The target is a DUF2853 family protein: MGKRDDLIAQYADDLRNKCGMEPDMALLEKVTKGCGPAIYNRDASTVAGSDTAELETIKKNFLMKKLGLADSESLMGGIQSVIETYGRSERNKYRAVVYYMLTKHFGKESVYG

The starting antibody Fv, with VH and VL each numbered sequentially: VH: QVQLQESGPGLVKPSETLSLTCTVSGFLVSTKNWHWVRQAPGKGLEWLGVINPKGKTSYNTPFTSRLTISVDTSKNQFSLKLSSVTAADTAVYYCARFPGREPGHWGQGTLVTVSS VL: EIVLTQSPDFQSVTPKEKVTITCRASQSVLIFLHWYQQKPDQSPKLLIKHASTLESGIPSRFSGSGSGTDFTLTINSLEAEDAATYYCQQRYTVPVTFGQGTKLEIK

Every structure and binding effect described here is a computed prediction, not a measurement.

Step 1. Relative to the starting design, would V to L at VL position 94 be expected to raise or lower binding?

Result: Raise it, most likely. Both side chains at this CDR-L3 site rest against target E22, and the longer leucine may fit it more closely. The mutation is kept, and this variant becomes the reference, the best design so far, on which the next step builds.

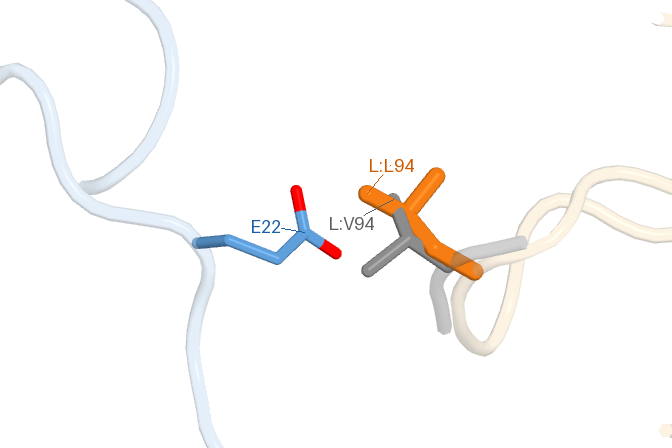
V to L at VL position 94 beside target E22, with the old side chain grey, the new one orange and target residues blue. Here and below, any dashes link polar atoms that lie close in one sampled model; the description keeps to bonds found in a majority of the models.

Step 2. Is predicted binding diminished or enhanced by L to Y at VL position 94?

Result: Greatly diminished. Leucine lies against target E22, but the tyrosine variant cannot be placed reliably on the target. The ring may be too bulky, though there are no dependable contacts to confirm this. Leucine stays.

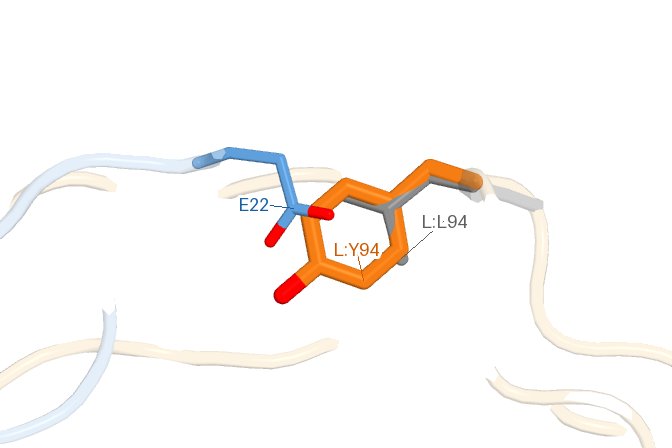
L to Y at VL position 94, overlaid on the reference pose, with target E22.

Step 3. Up, down, or flat: predicted binding after P to L at VH position 53?

Result: Sharply up. Leucine, like proline, meets target N17 from CDR-H2. Elsewhere, VL Y92 gains a hydrogen bond to target E29, while VH N33 loses its packing against target R16 and its backbone hydrogen bond to target N17. Replacing the rigid proline may let the loop, and with it the interface, settle better. VH L53 joins the reference.

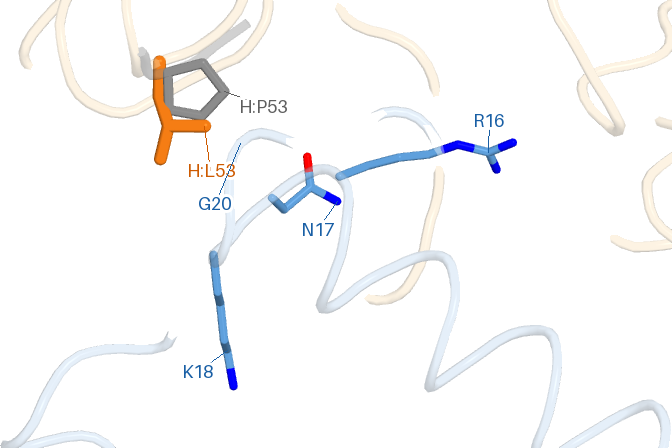
P to L at VH position 53, with target R16, N17, K18 and G20.

Step 4. Is modelled complex formation favoured or disfavoured by Y to V at VL position 92?

Result: Strongly disfavoured. This CDR-L3 tyrosine touches target M25, hydrogen-bonds to target E29 and uses its backbone to bond with target R16. Valine keeps only the M25 contact, probably lacking both the reach and the polarity needed. VL R91 also loses its salt bridge with target E22, and VL F32 its contact with target A12. Tyrosine stays.

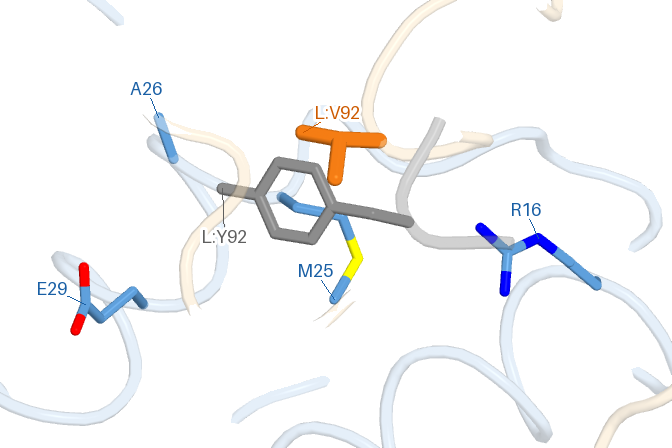
Y to V at VL position 92, with target R16, M25, A26 and E29.

Step 5. Would Y to N at VL position 92 be expected to raise or lower binding relative to the reference?

Result: Lower it, most likely. Asparagine preserves the backbone bond to target R16 and the contact with target M25. However, the hydrogen bond to target E29 disappears, as does the packing of VL L30 against that residue. A polar group on a short side chain appears insufficient, and the reference stands.

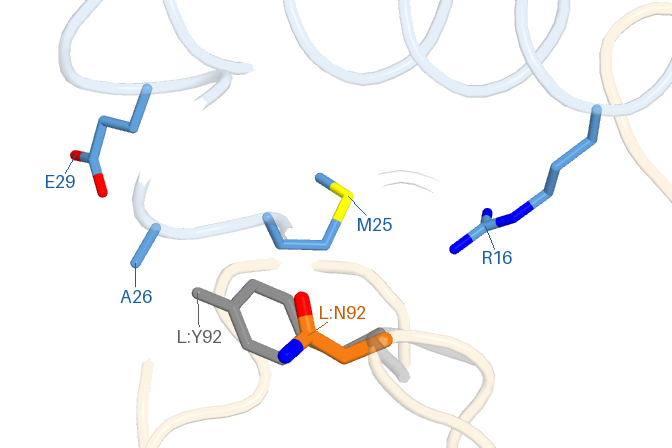
Y to N at VL position 92, with target R16, M25, A26 and E29.

Step 6. Is predicted binding diminished or enhanced by N to R at VH position 33?

Result: Greatly diminished. In CDR-H1, asparagine hydrogen-bonds to target N17 and the backbone of target R16. Arginine trades these bonds for a salt bridge with target E22 and lies against the equally positive R16. The lost bonds and charge repulsion plausibly outweigh the new bridge. Asparagine stays.

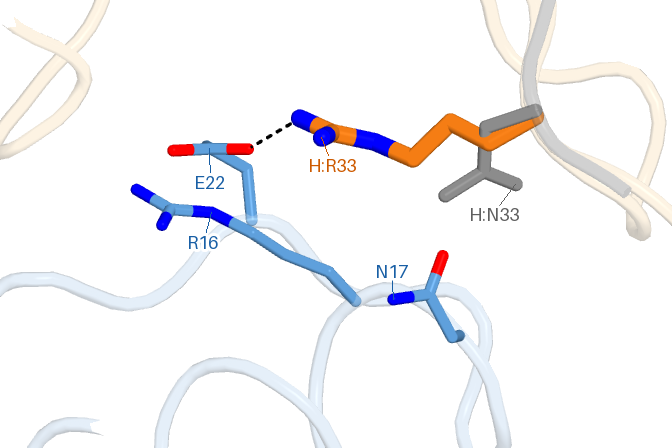
N to R at VH position 33, with target R16, N17 and E22.

Step 7. Up, down, or flat: predicted binding after R to Y at VH position 101?

Result: Essentially flat. This CDR-H3 arginine forms salt bridges with target D13 and D14, but sits near the positive target K18. Tyrosine gives up the bridges, lies against target Q10 and D13, and keeps the backbone bond to D13. Added packing and reduced repulsion may balance the loss. The reference keeps arginine.

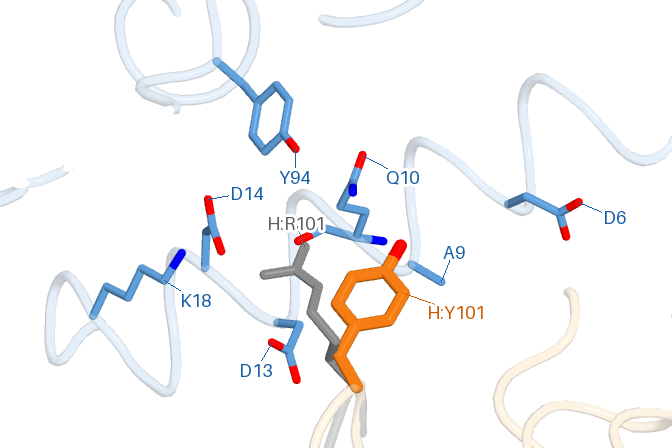
R to Y at VH position 101, with target residues including Q10, D13, D14 and K18.

Step 8. Is modelled complex formation favoured or disfavoured by N to Y at VH position 33?

Result: Disfavoured. Tyrosine leans on target R16 and hydrogen-bonds to target E22 and the backbone of target M21 and E22. Like arginine, it forfeits the bonds to target N17 and the R16 backbone, suggesting that these matter more than longer-reaching replacements. Asparagine is retained.

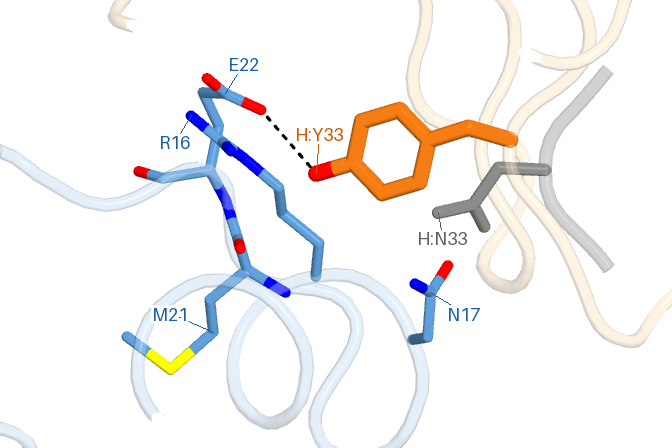
N to Y at VH position 33, with target R16, N17, M21 and E22.

Step 9. Would L to P at VH position 28, together with R to L at VL position 91, be expected to raise or lower binding?

Result: Lower it, most likely. VH position 28, in CDR-H1, makes no lasting target contact with either side chain. In CDR-L3, VL L91 keeps the backbone bond to target R16 but loses arginine's packing there and its salt bridge with target E22. That could explain the decline, although proline might also disturb its own loop. Neither mutation is kept.

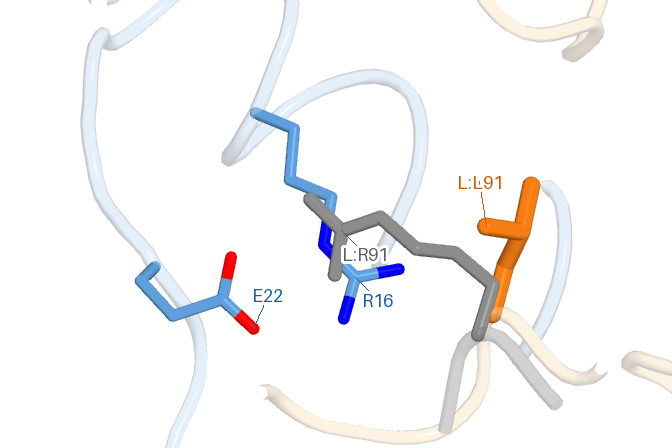
R to L at VL position 91, with target R16 and E22.

Step 10. Is predicted binding diminished or enhanced by G to L at VH position 100 with R to K at VL position 91?

Result: Greatly diminished. Lysine retains the charge, yet loses the salt bridge with target E22 and the packing against target R16. In CDR-H3, where glycine only grazes target D13, leucine contacts target A9 and makes a backbone bond to D13. Neighbouring VH R101 swaps its bridge with target D14 for one with target D6, suggesting a displaced loop. Either mutation could be responsible, and both are dropped.

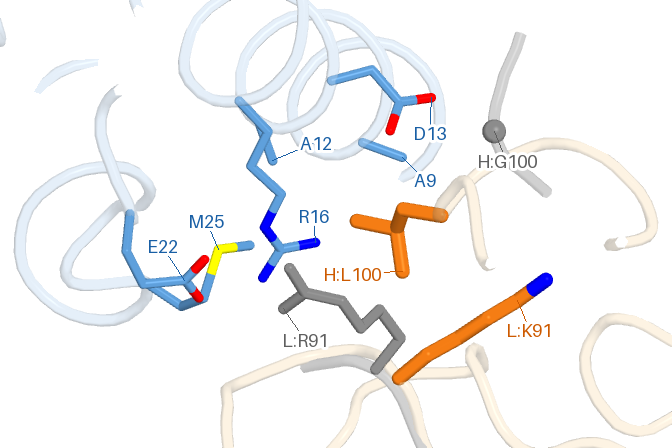
R to K at VL position 91 and G to L at VH position 100, with target residues including A9, D13, R16 and E22.

Step 11. Up, down, or flat: predicted binding after Y to L at VL position 92?

Result: Sharply down. Leucine maintains the contacts with target R16 and M25 but cannot hydrogen-bond to target E29. VH contacts also shift, with VH N33 losing its bond to target N17 and VH R101 reaching target E90, N92 and Y94. Valine, asparagine and leucine all lack the ring and the E29 bond, so either feature may matter. Tyrosine stays.

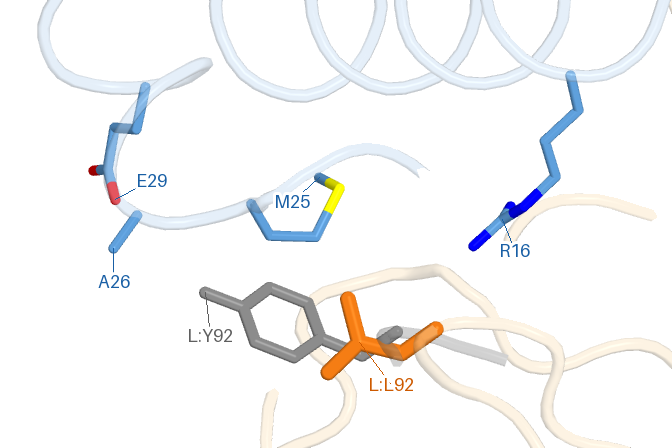
Y to L at VL position 92, with target R16, M25, A26 and E29.

Step 12. Is modelled complex formation favoured or disfavoured by K to V at VH position 54?

Result: Neither; it is largely unaffected. Both residues sit against target G20 from CDR-H2, so this contact seems to need neither charge nor length. The reference keeps lysine.

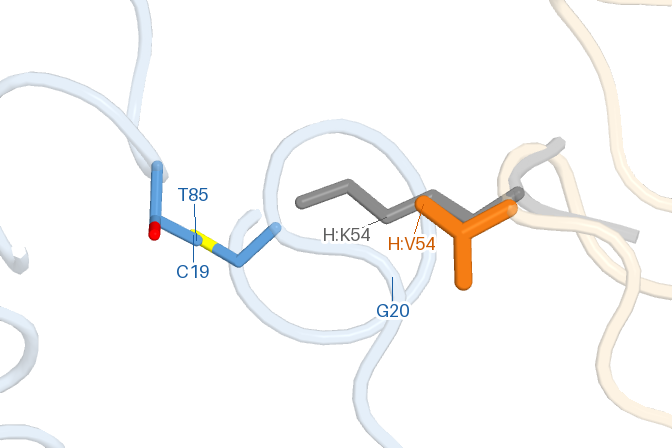
K to V at VH position 54, with target C19, G20 and T85.

Step 13. Would G to N at VH position 100 be expected to raise or lower binding relative to the reference?

Result: Lower it, most likely. Asparagine turns a glancing contact with target D13 into packing and a hydrogen bond, but VH R101 loses its backbone bond to that same residue. Glycine may permit a loop shape that larger residues hinder, and it is retained.

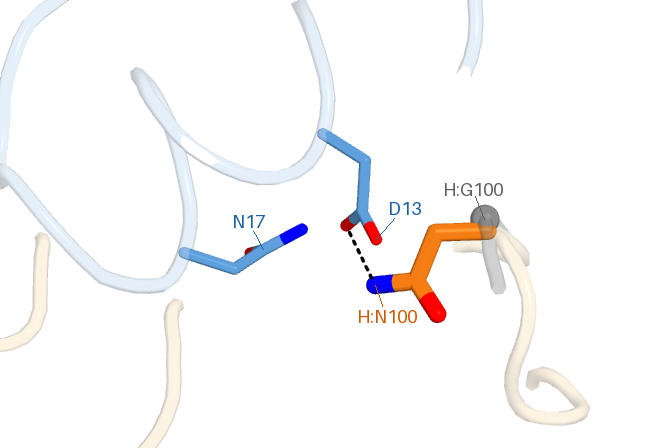
G to N at VH position 100, with target D13 and N17.

Step 14. Is predicted binding diminished or enhanced by L to F at VH position 53 with R to Y at VL position 91?

Result: Enhanced. Where leucine touches only target N17, phenylalanine spreads across target N17, K18, C19 and G20, at the end of a helix. VL Y91 keeps the packing and backbone bond to target R16 without placing a positive charge beside it. It also replaces the salt bridge to target E22 with packing and a hydrogen bond. Broader coverage and less repulsion may both help, but their contributions cannot be separated. Both mutations join the reference.

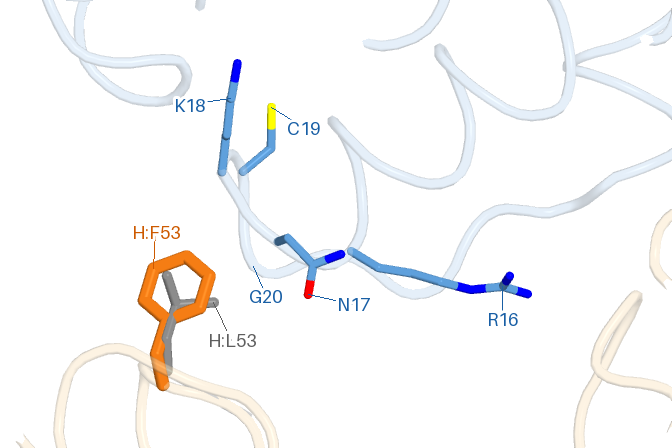
L to F at VH position 53, with target R16, N17, K18, C19 and G20.

Step 15. Up, down, or flat: predicted binding after R to H at VH position 101 with L to K at VL position 94?

Result: Down. Histidine still touches target Q10 and D13, but loses the salt bridges with target D13 and D14 and the bond to the Q10 backbone. Lysine, like leucine, rests against target E22 and forms no salt bridge. Since tyrosine is tolerated at VH position 101 without those bridges, losing leucine may be the greater cost, though neither mutation is tested alone. The reference stands.

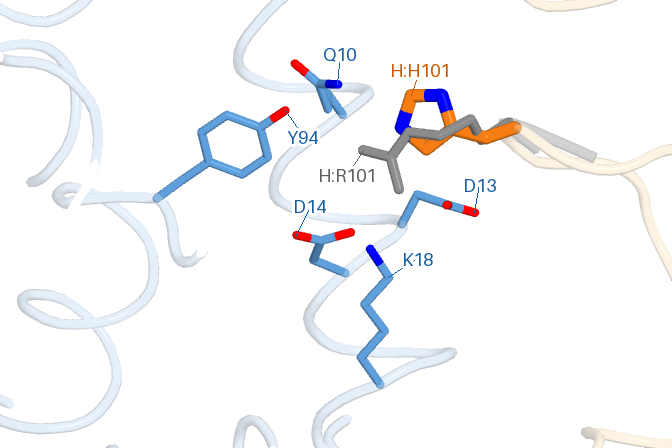
R to H at VH position 101, with target Q10, D13, D14, K18 and Y94.

Step 16. Is modelled complex formation favoured or disfavoured by R to K at VH position 101?

Result: Neither; it is about the same. Lysine keeps the backbone bond to target D13 and remains near target K18, while arginine's salt bridges and packing disappear. This again suggests that the bridges bring little net benefit. Arginine stays.

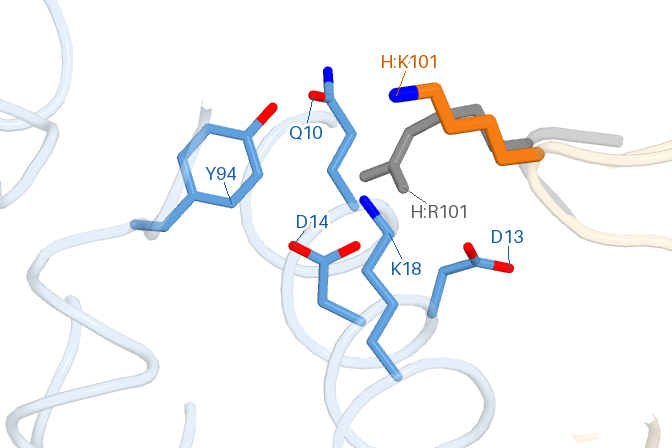
R to K at VH position 101, with target Q10, D13, D14, K18 and Y94.

Step 17. Would H to I at VL position 50 be expected to raise or lower binding relative to the reference?

Result: Neither; it would likely leave binding about unchanged. Both CDR-L2 side chains merely brush target A9. VH R101 loses its salt bridge with target D13, at no evident cost. The reference keeps histidine.

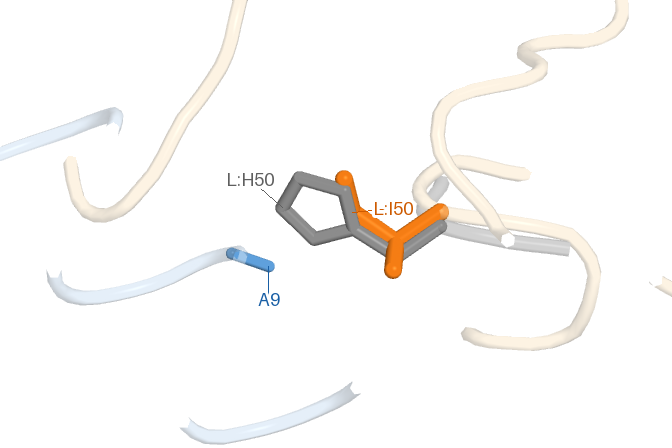
H to I at VL position 50, with target A9.

The best design overall is the variant from step 14, which is predicted to bind far better than the start. Its net changes are P to F at VH position 53, R to Y at VL position 91 and V to L at VL position 94.

Its sequence is: VH: QVQLQESGPGLVKPSETLSLTCTVSGFLVSTKNWHWVRQAPGKGLEWLGVINFKGKTSYNTPFTSRLTISVDTSKNQFSLKLSSVTAADTAVYYCARFPGREPGHWGQGTLVTVSS VL: EIVLTQSPDFQSVTPKEKVTITCRASQSVLIFLHWYQQKPDQSPKLLIKHASTLESGIPSRFSGSGSGTDFTLTINSLEAEDAATYYCQQYYTLPVTFGQGTKLEIK

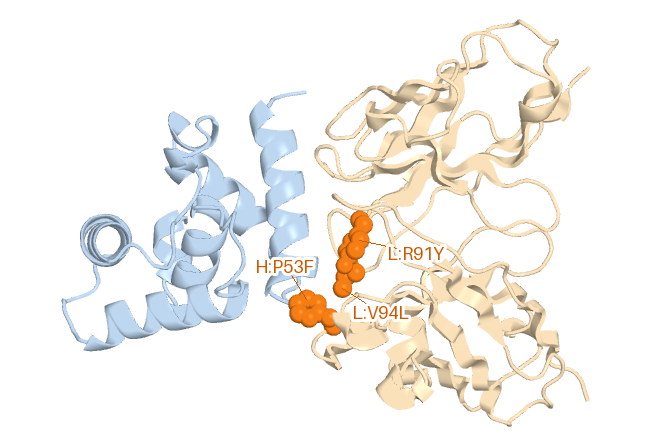
The final complex, with the target pale blue, the binder pale orange and side chains that differ from the start as orange spheres.

Against this target, the predictions favour close packing combined with well-placed, uncharged hydrogen bonding groups. In CDR-L3, they favour tyrosine at VL position 92, spanning target R16, M25 and E29, and leucine at VL position 94 against target E22. VH position 53 prefers a sizeable hydrophobic residue near target N17. The best combination has phenylalanine there and tyrosine at VL position 91, which engages target R16 and E22. Asparagine suits VH position 33, where it bonds to target R16 and N17, and glycine suits VH position 100. VL L30, I31 and F32 add packing around target I8 and A9, although alternatives there are untested.

VH positions 54 and 101 and VL position 50 tolerate the single substitutions tried. The predictions argue against proline at VH position 53, bulky residues at VH position 33, added side chains at VH position 100, smaller nonaromatic residues at VL position 92 and tyrosine at VL position 94. They also discourage giving up established hydrogen bonds for a salt bridge that places positive charge beside target R16.